# Side-chain requirements of a helical minibinder against a nucleoside diphosphate kinase regulator

The target was a nucleoside diphosphate kinase regulator from Sphingomonadales, possibly a single domain of the full protein. Its binding site was largely helical, with hydrophobic side chains set among charged, mostly acidic ones.

Target sequence: MSPDSPLVATAQPPLHVIDTEYDRIADLAMRVSASEPVLAQRLMDELDRADVHAAGDLPPGVVTLNAQVDFVDEGSGSRRSVRLVLPAEADVAAGKVSILTPVGAGLIGMSEGGAILWPDREGQPRTLRIVRVVPAQA

Starting binder, 66 residues: PSAEEIARIIKEFFEEYMPYFMEAFLHRVRSEPGPSPEEIAEILKKYMKIFIRLLFRYLREKLRKQ

Computed backbone of the complex, before any changes:
């Protein structure tokens, strides 16, 4: 009966990817295709539809690799922050979320103002809104 | 760069990445239910586009190293 849309305010927004990060993500998706086929497919679909930019041409507020992403949980008002990283750098205790997770794959290329669904411990989706993206140091 | 150097780099790329490409493609087309021939062609086009862009970056990086 009920549709299970993610928190959807708009149609699927364009994705923006830095050209050098495109290469890293494509390499990763190819290498993990046997072990993580669903996530690899998702990353490949994202790369296929993304607008690719040189680093200096990227719109502000876009989630890139190694960006710090600040959220507000719309239900509770609490704030959360993660850094989006490649799998080898993942560290839950340090707030480093791998791009090879459902949340991480959903974050890459999104912009400030976008929202994601993040399941709680009971599997209930919580809406987390991106309120700030701090890009990686150059 | 010489034609021989370019050919060597392309050969190295294909030797390293073709197995990964085939795994990705086969996992995609072995889904249940299986894709139609038209869907197979579209998946192949998508994956080849990504593969060729990766080759281009690989080639550029190797040629910068001299």
């Amino acid at each position: 009966m009920s549709p299970d849309s993610p928190l959807v305010a708009t149609a699927q927004p364009p994705l923006h990817v830095i050209d050098t990060e495109y290469d890293r993500i494509a390499d990763l998706a190819m290498r993990v295709s046997a072990s993580e086929p669903v996530l690899a497919q998702r990353l490949m679909d994202e790369l296929d539809r993304a607008d690719v930019h040189a680093a200096g041409d990227l719109p502000p507020g876009v989630v890139t690799l190694n960006a710090q992403v600040d959220f507000v949980d719309e239900g509770s008002g609490s704030r959360r922050s993660v850094r989006l990283v490649l799998p080898a750098e993942a560290d839950v205790a340090a707030g480093k979320v791998s791009i090879l997770t459902p949340v991480g794959a959903g974050l890459i290329g999104m912009s400030e103002g976008g929202a994601i669904l993040w399941p709680d411990r009971e599997g209930q989706p919580r809406t987390l809104r991106i309120v700030r993206v701090v890009p990686a140091q150059a | 760069p010489s034609a021989e150097e370019i050919a060597r780099i392309i050969k190295e790329f294909f030797e390293e990445y073709m197995p990964y490409f085939m795994e990705a493609f086969l996992h995609r087309v072995r889904s249940e239910p299986g894709p139609s021939p038209e869907e197979i062609a579209e998946i192949l086009k998508k994956y080849m586009k990504i593969f060729i862009r990766l080759l281009f970056r690989y080639l550029r990086e190797k040629l910068r190293k001299q």

All structures and outcomes described here came from computational prediction, and none was measured experimentally.

The target's M30, M44 and L47 offered a nonpolar surface, flanked by D23, D27, D45, D48 and R31. The binder met this site with two helices joined by a loop. Each variant was made by editing the current lead, initially the starting binder, and was compared with it. Below, residues belong to the binder unless assigned to the target.

## 1. R28K

R28, in the first helix, lay against target Q41. Next to the current lead, the R28K variant was predicted to bind about equally well and was not retained. Lysine kept that contact and added a salt bridge to target D45, while L54 lost contact with target A26. The gain and loss may have offset each other.

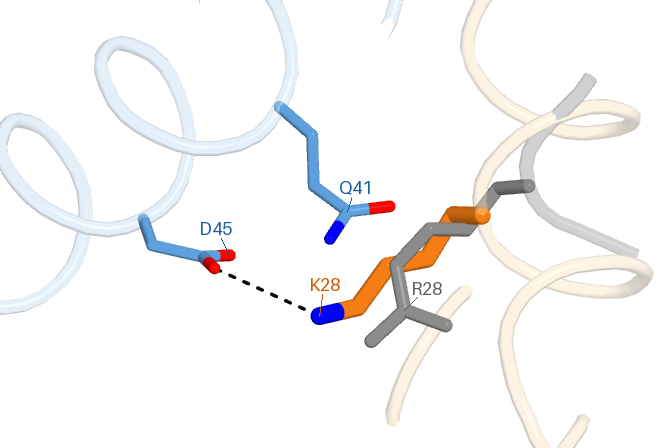
R28K beside target Q41 and D45, with the old side chain gray, the new one orange and target residues blue. Dashes in these pictures mark polar contacts in a single prediction; a bond that most other predictions lack is treated as absent in the text.

## 2. K46G/I50F

In the second helix, K46 formed a salt bridge with target D45 and touched target D48, while I50 rested on target M44 and L47. Together the edits were a probable severe impairment. No reliable binding pose emerged. Glycine removed a favorable charge and phenylalanine may have crowded the interface, but their effects could not be separated.

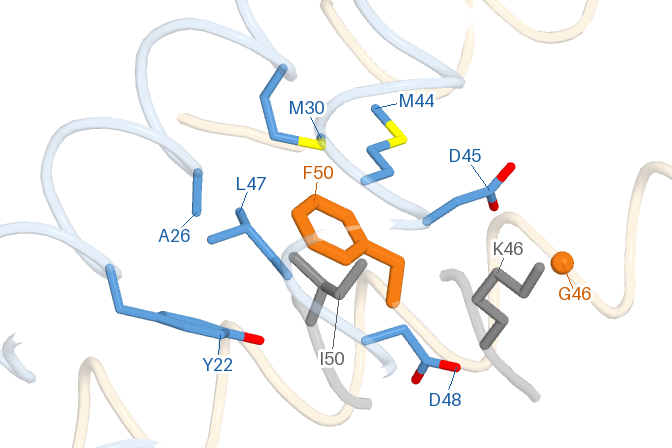
K46G/I50F with target residues including M30, M44, D45, L47 and D48.

## 3. Y20W/L54K

Y20, in the first helix, covered target M30 and R31 and made a backbone hydrogen bond with target S33. L54, in the second, touched target A26, D27 and M30. The predicted effect of Y20W/L54K on binding was a reduction. The placement of the binder became uncertain. A larger ring or a charge beside the methionine could each have disturbed packing.

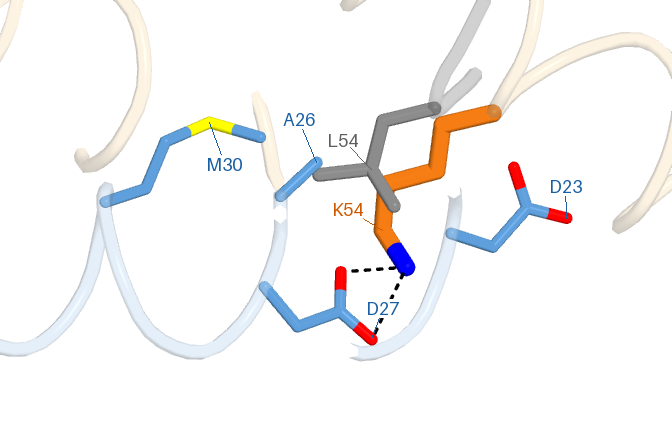
L54K with target D23, A26, D27 and M30.

## 4. R28T/K46Y

R28 and K46 faced target Q41, D45 and D48. Once R28T/K46Y was made, the modelled interaction was badly undermined. No dependable pose was found. Removing two positive charges near acidic residues may have mattered, as may the bulk of tyrosine.

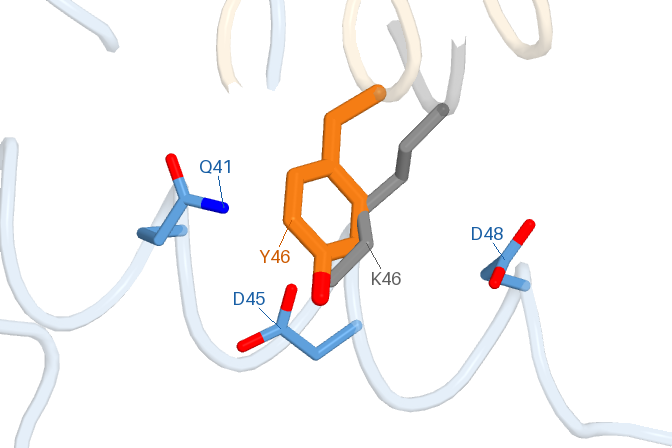
K46Y with target Q41, D45 and D48.

## 5. I50E

I50 sat against the hydrophobic pair of target M44 and L47. When I50E was introduced, the predicted complex was far weaker. The binder had no convincing placement. Glutamate probably put a carboxylate where shedding water was costly, and where nearby target D48 could repel it.

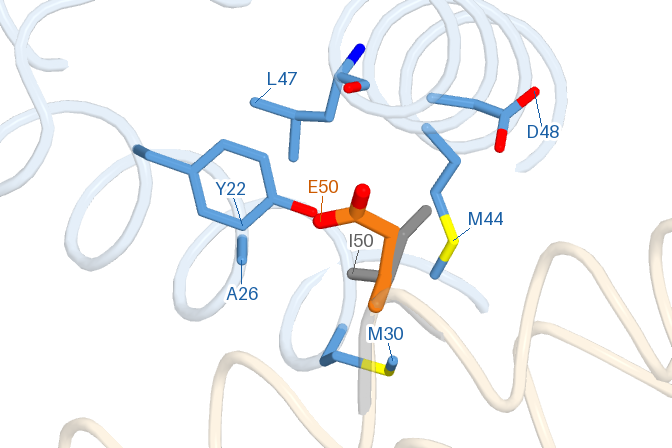
The I50E variant overlaid on the earlier design's pose, with target residues including M30, M44, L47 and D48.

## 6. M22L/E23T

In the first helix, M22 had no lasting target contact and E23 touched target A34. With M22L/E23T in place, the binder was predicted to outbind the current lead, and both edits were carried forward. T23 touched target S33 as well as A34, while L22 still made no steady contact. A short, uncharged side chain plausibly suited these small residues, although leucine may have contributed through the binder's own fold.

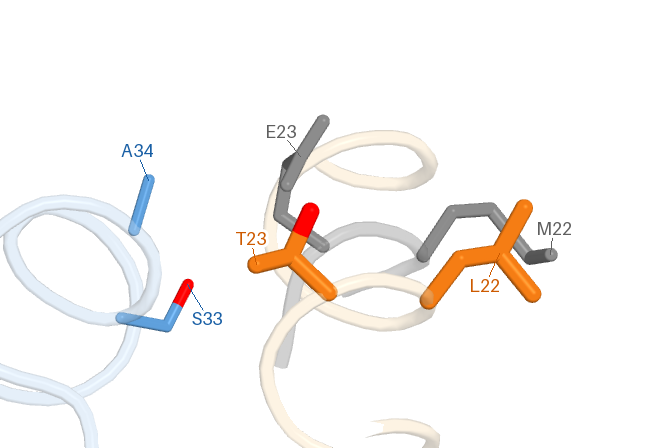
M22L/E23T with target S33 and A34.

## 7. H27N

H27, one helical turn further on, leaned against target P37. Next to the current lead, the H27N variant was predicted to bind better, and it became the new lead. Asparagine exchanged the proline contact for a hydrogen bond to the backbone of target S33. Its compact amide apparently had the reach and polarity to anchor this edge of the interface.

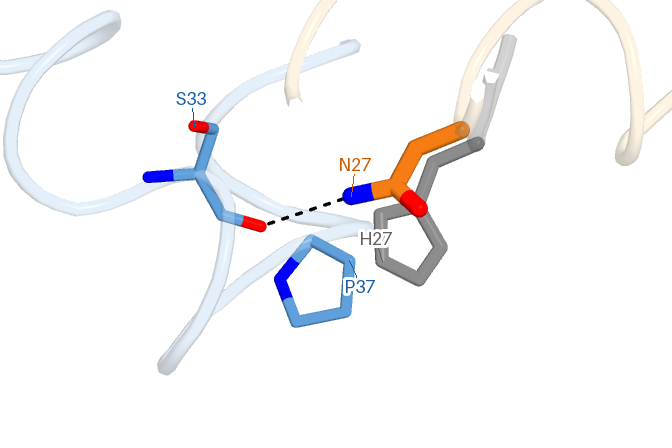
H27N with target S33 and P37.

## 8. E16D/R53L

E16, in the first helix, paired with target R31. R53, in the second, lay on target Y22 and by now formed a salt bridge with target D23. The double edit was a probable impairment. D16 retained its salt bridge, whereas L53 kept only the tyrosine contact. The lost charge pair was a plausible cause, though aspartate is also a poorer helix former than glutamate.

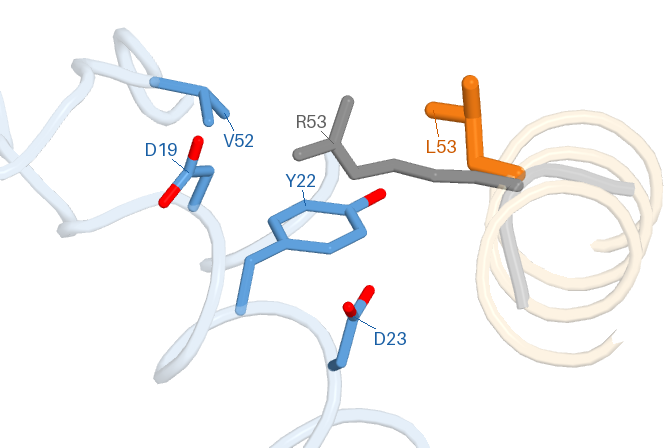
R53L with target D19, Y22, D23 and V52.

## 9. S31L/I50W

In the current lead, S31 at the end of the first helix hydrogen-bonded to target Q41, and I50 touched target M44, L47 and D48. The computed effect of S31L/I50W was a large reduction in binding. No pose could be trusted. Leucine lacked the serine hydroxyl, and tryptophan may have been too large, echoing the earlier variant with phenylalanine at 50.

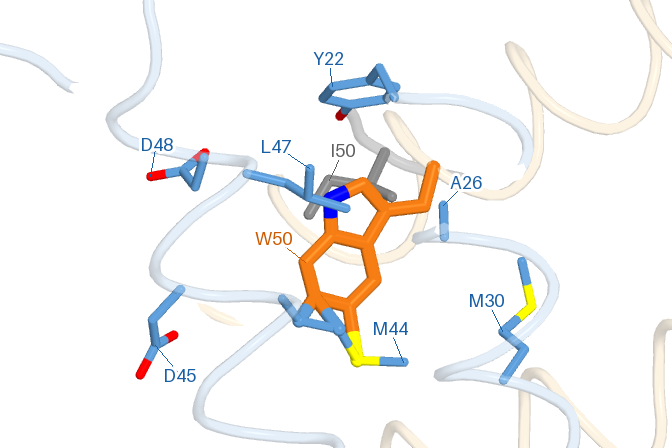
I50W with target residues including Y22, M30, M44, L47 and D48.

## 10. R28K/M48G

R28 now both touched target Q41 and paired with target D45, while M48, in the second helix, made no steady target contact. Once R28K/M48G was made, the predicted interaction was strengthened, and both edits were kept.

K28 preserved the arginine's contacts and G48 added none. Elsewhere, Y47 gained a hydrogen bond to target D45 and K49 lost its salt bridge to target D48, suggesting a small shift of the second helix. R28K alone had been neutral, but in an earlier background, so the gain could not be assigned to either edit.

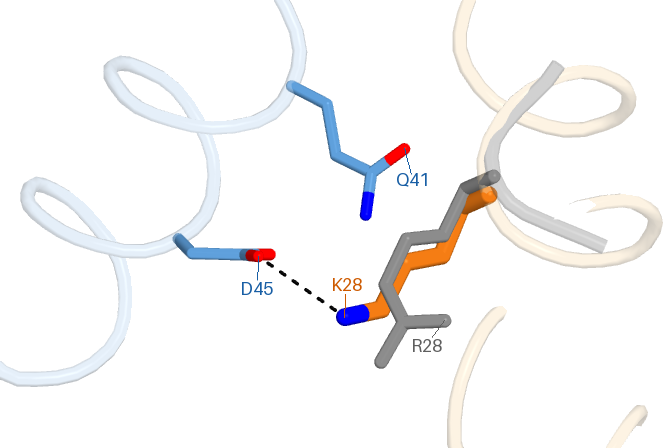
R28K with target Q41 and D45.

## 11. Y20N

Y20 lay across target M30 and R31 and now hydrogen-bonded to the latter. When Y20N was introduced, the modelled complex was weaker. Asparagine still touched both residues but lost the hydrogen bond, and Y17 lost its own to target D27. Tyrosine's combination of broad ring and distant hydroxyl seemed to suit this spot.

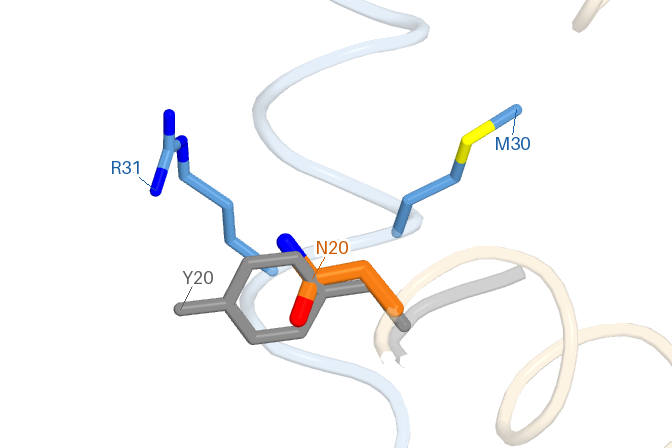
Y20N with target M30 and R31.

## 12. E5T/E39Q

E5 and E39, one in each helix, had no persistent target contacts. With E5T/E39Q in place, the binder was predicted to match the current lead, which was retained. Neither replacement engaged the target, so these charges were probably peripheral to binding.

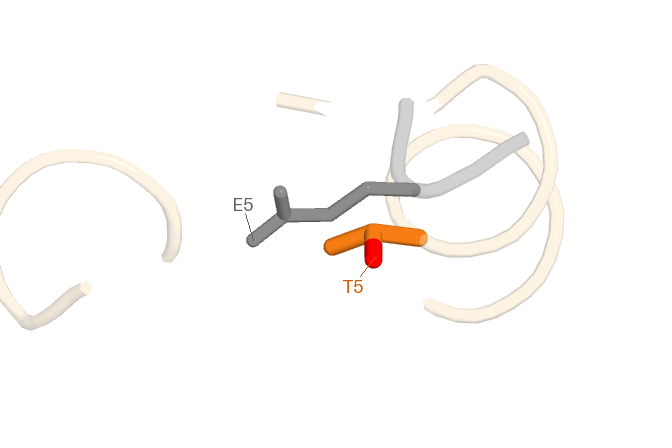
E5T, with no target residue near enough to draw.

## 13. P33G/P37R

P33 lay in the loop and P37 at the start of the second helix, neither in steady contact with the target. The variant was predicted to bind about as well as the current lead and was set aside. The new residues also stayed clear of the target. R57 gained a salt bridge to target D23 and Y17 stopped packing on target R31, with no evident net effect.

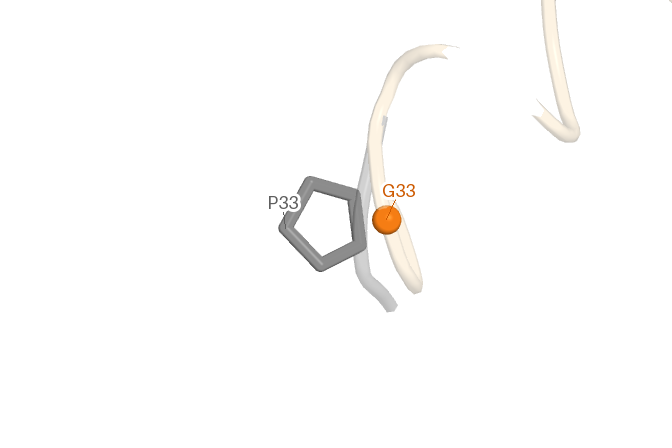
P33G, with no target residue within drawing range.

## 14. F21N/R57Q

F21, in the first helix, rested on target M30. R57, in the second, touched target D23, close to the like charge of target R24. The pair of edits was a probable severe impairment. The pose could no longer be established. Losing aromatic cover over the methionine seemed the likelier cause, but the edits were not tested separately.

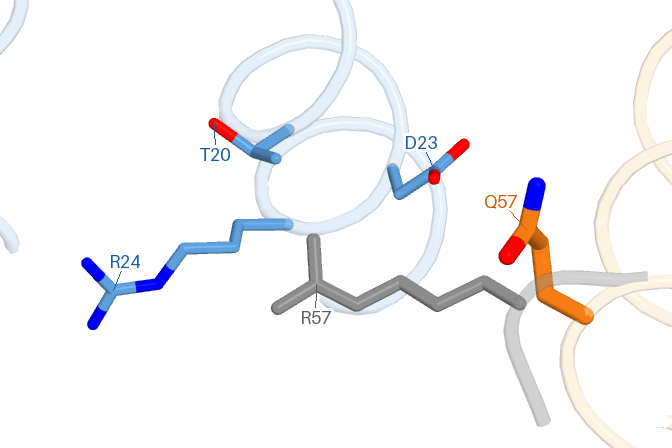
R57Q with target T20, D23 and R24.

## 15. K46A

K46 by this stage touched only target D48. The predicted effect of K46A on binding was neutral, and the edit was not kept. Alanine only grazed the aspartate, so the lysine appeared dispensable in this lead. Loss of its charge alone might therefore not explain variants 2 and 4, although K46 had formed a salt bridge in their parent.

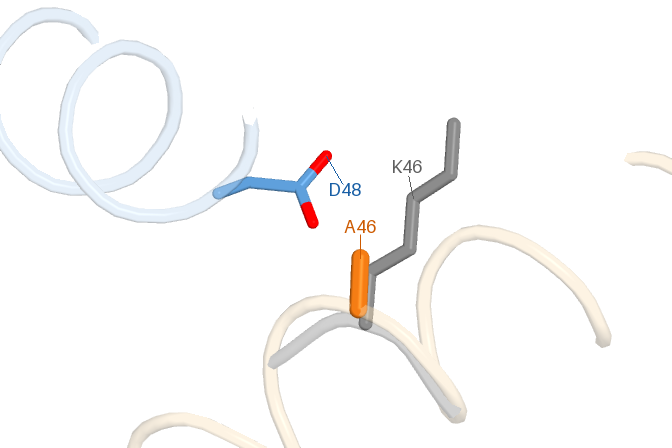
K46A with target D48.

## 16. Y20I/R53M

Y20 hydrogen-bonded to target R31, and R53 paired with target D23. Once Y20I/R53M was made, the computed interaction was greatly undermined. I20 still touched target M30 and R31, and M53 target Y22, but both polar links disappeared. A new salt bridge from R57 to target D23 did not compensate. Hydrophobic contact alone seemed insufficient at one or both positions.

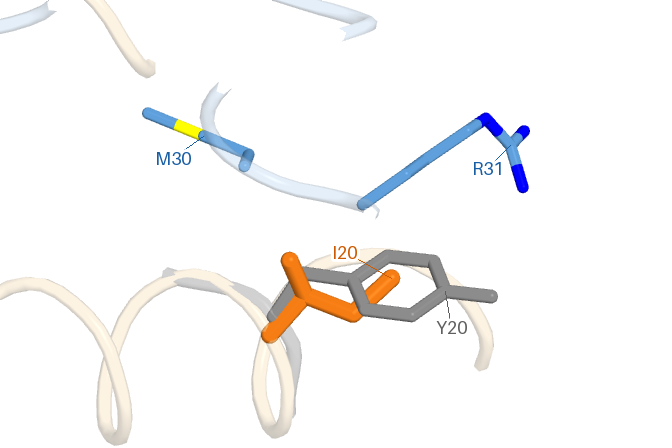
Y20I with target M30 and R31.

## 17. P35A

The loop residue P35 made no regular target contact. When P35A was introduced, the predicted complex was essentially no different, and the lead stood. Alanine likewise stayed away from the target, and Y17 again lost its packing on target R31 without apparent cost.

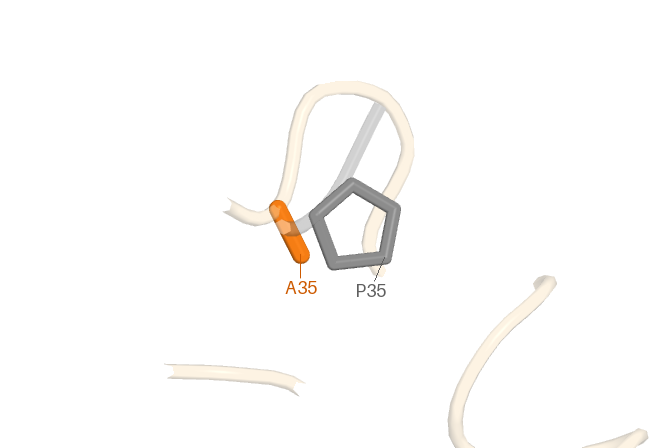
P35A, with no target residue close enough to show.

## 18. N27L/R53K

N27 bonded to the backbone of target S33, while R53 engaged target Y22 and D23. With N27L/R53K in place, the binder was predicted to underperform the current lead.

K53 kept both contacts and added a salt bridge to target D19, but L27 merely touched target S33. K49 regained its salt bridge to target D48, while Y47 lost its bond to target D45 and I50 its contact with target D48. The added salt bridges apparently did not offset the losses, among which the backbone bond was a likely contributor.

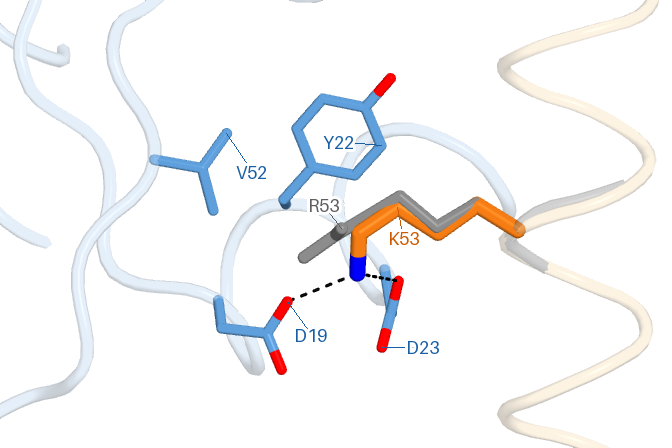
R53K with target D19, Y22, D23 and V52.

## 19. T23A/N27S

T23 lay against target S33 and A34, beside the backbone bond made by N27. Next to the current lead, the T23A/N27S variant was predicted to bind far worse. A23 scarcely reached target S33, and S27 hydrogen-bonded to target Q41 instead. Y17 lost packing on target D27 and R31, and Y47 its bond to target D45. Shortening both side chains may have let the binder slip.

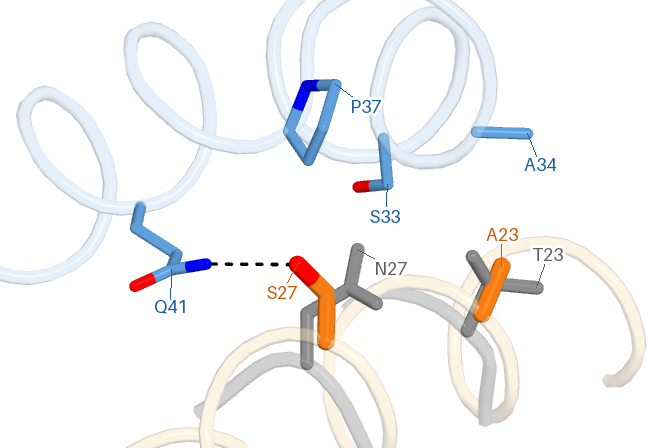
T23A/N27S with target S33, A34, P37 and Q41.

## What the target wants from a binder

The best design was variant 10, carrying M22L/E23T/H27N/R28K/M48G. It was predicted to bind far better than the starting binder, with a confidently modelled interface.

Final sequence: PSAEEIARIIKEFFEEYMPYFLTAFLNKVRSEPGPSPEEIAEILKKYGKIFIRLLFRYLREKLRKQ

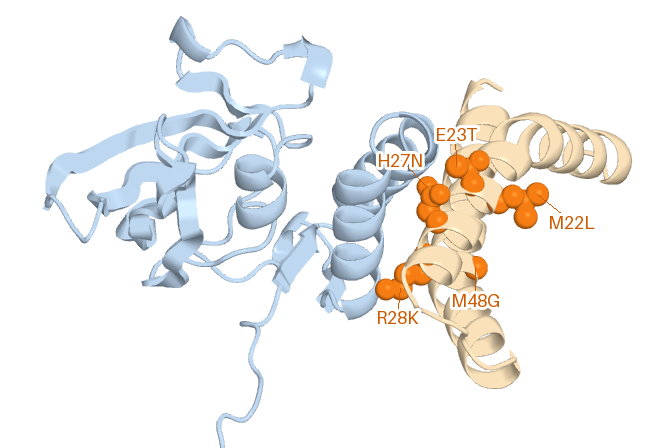
The final complex, with the target pale blue, the binder pale orange and side chains that differ from the start shown as orange spheres.

The predictions favored a hydrophobic center, with F21, I50 and F51 against target M30, and Y47 and I50 against target M44. Isoleucine suited position 50, where glutamate alone, or an aromatic ring alongside a second edit, sharply reduced predicted binding.

Around this center they favored polar groups of the right reach: tyrosine at 20 for target R31, threonine at 23 beside target S33 and A34, and asparagine at 27 for the target S33 backbone. Positive residues at 28 and 53 paired with target D45 and D23, and an acid at 16 with target R31. Y17 and Y47 supplied further hydrogen bonds but were never edited. The loop prolines, the outlying glutamates and K46 tolerated the conservative or noncontacting replacements in variants 12, 13, 15 and 17.

The predictions argued against placing charge or extra bulk in the hydrophobic center, replacing polar anchors with purely nonpolar side chains, and giving up the backbone hydrogen bond at 27, even where new salt bridges formed elsewhere.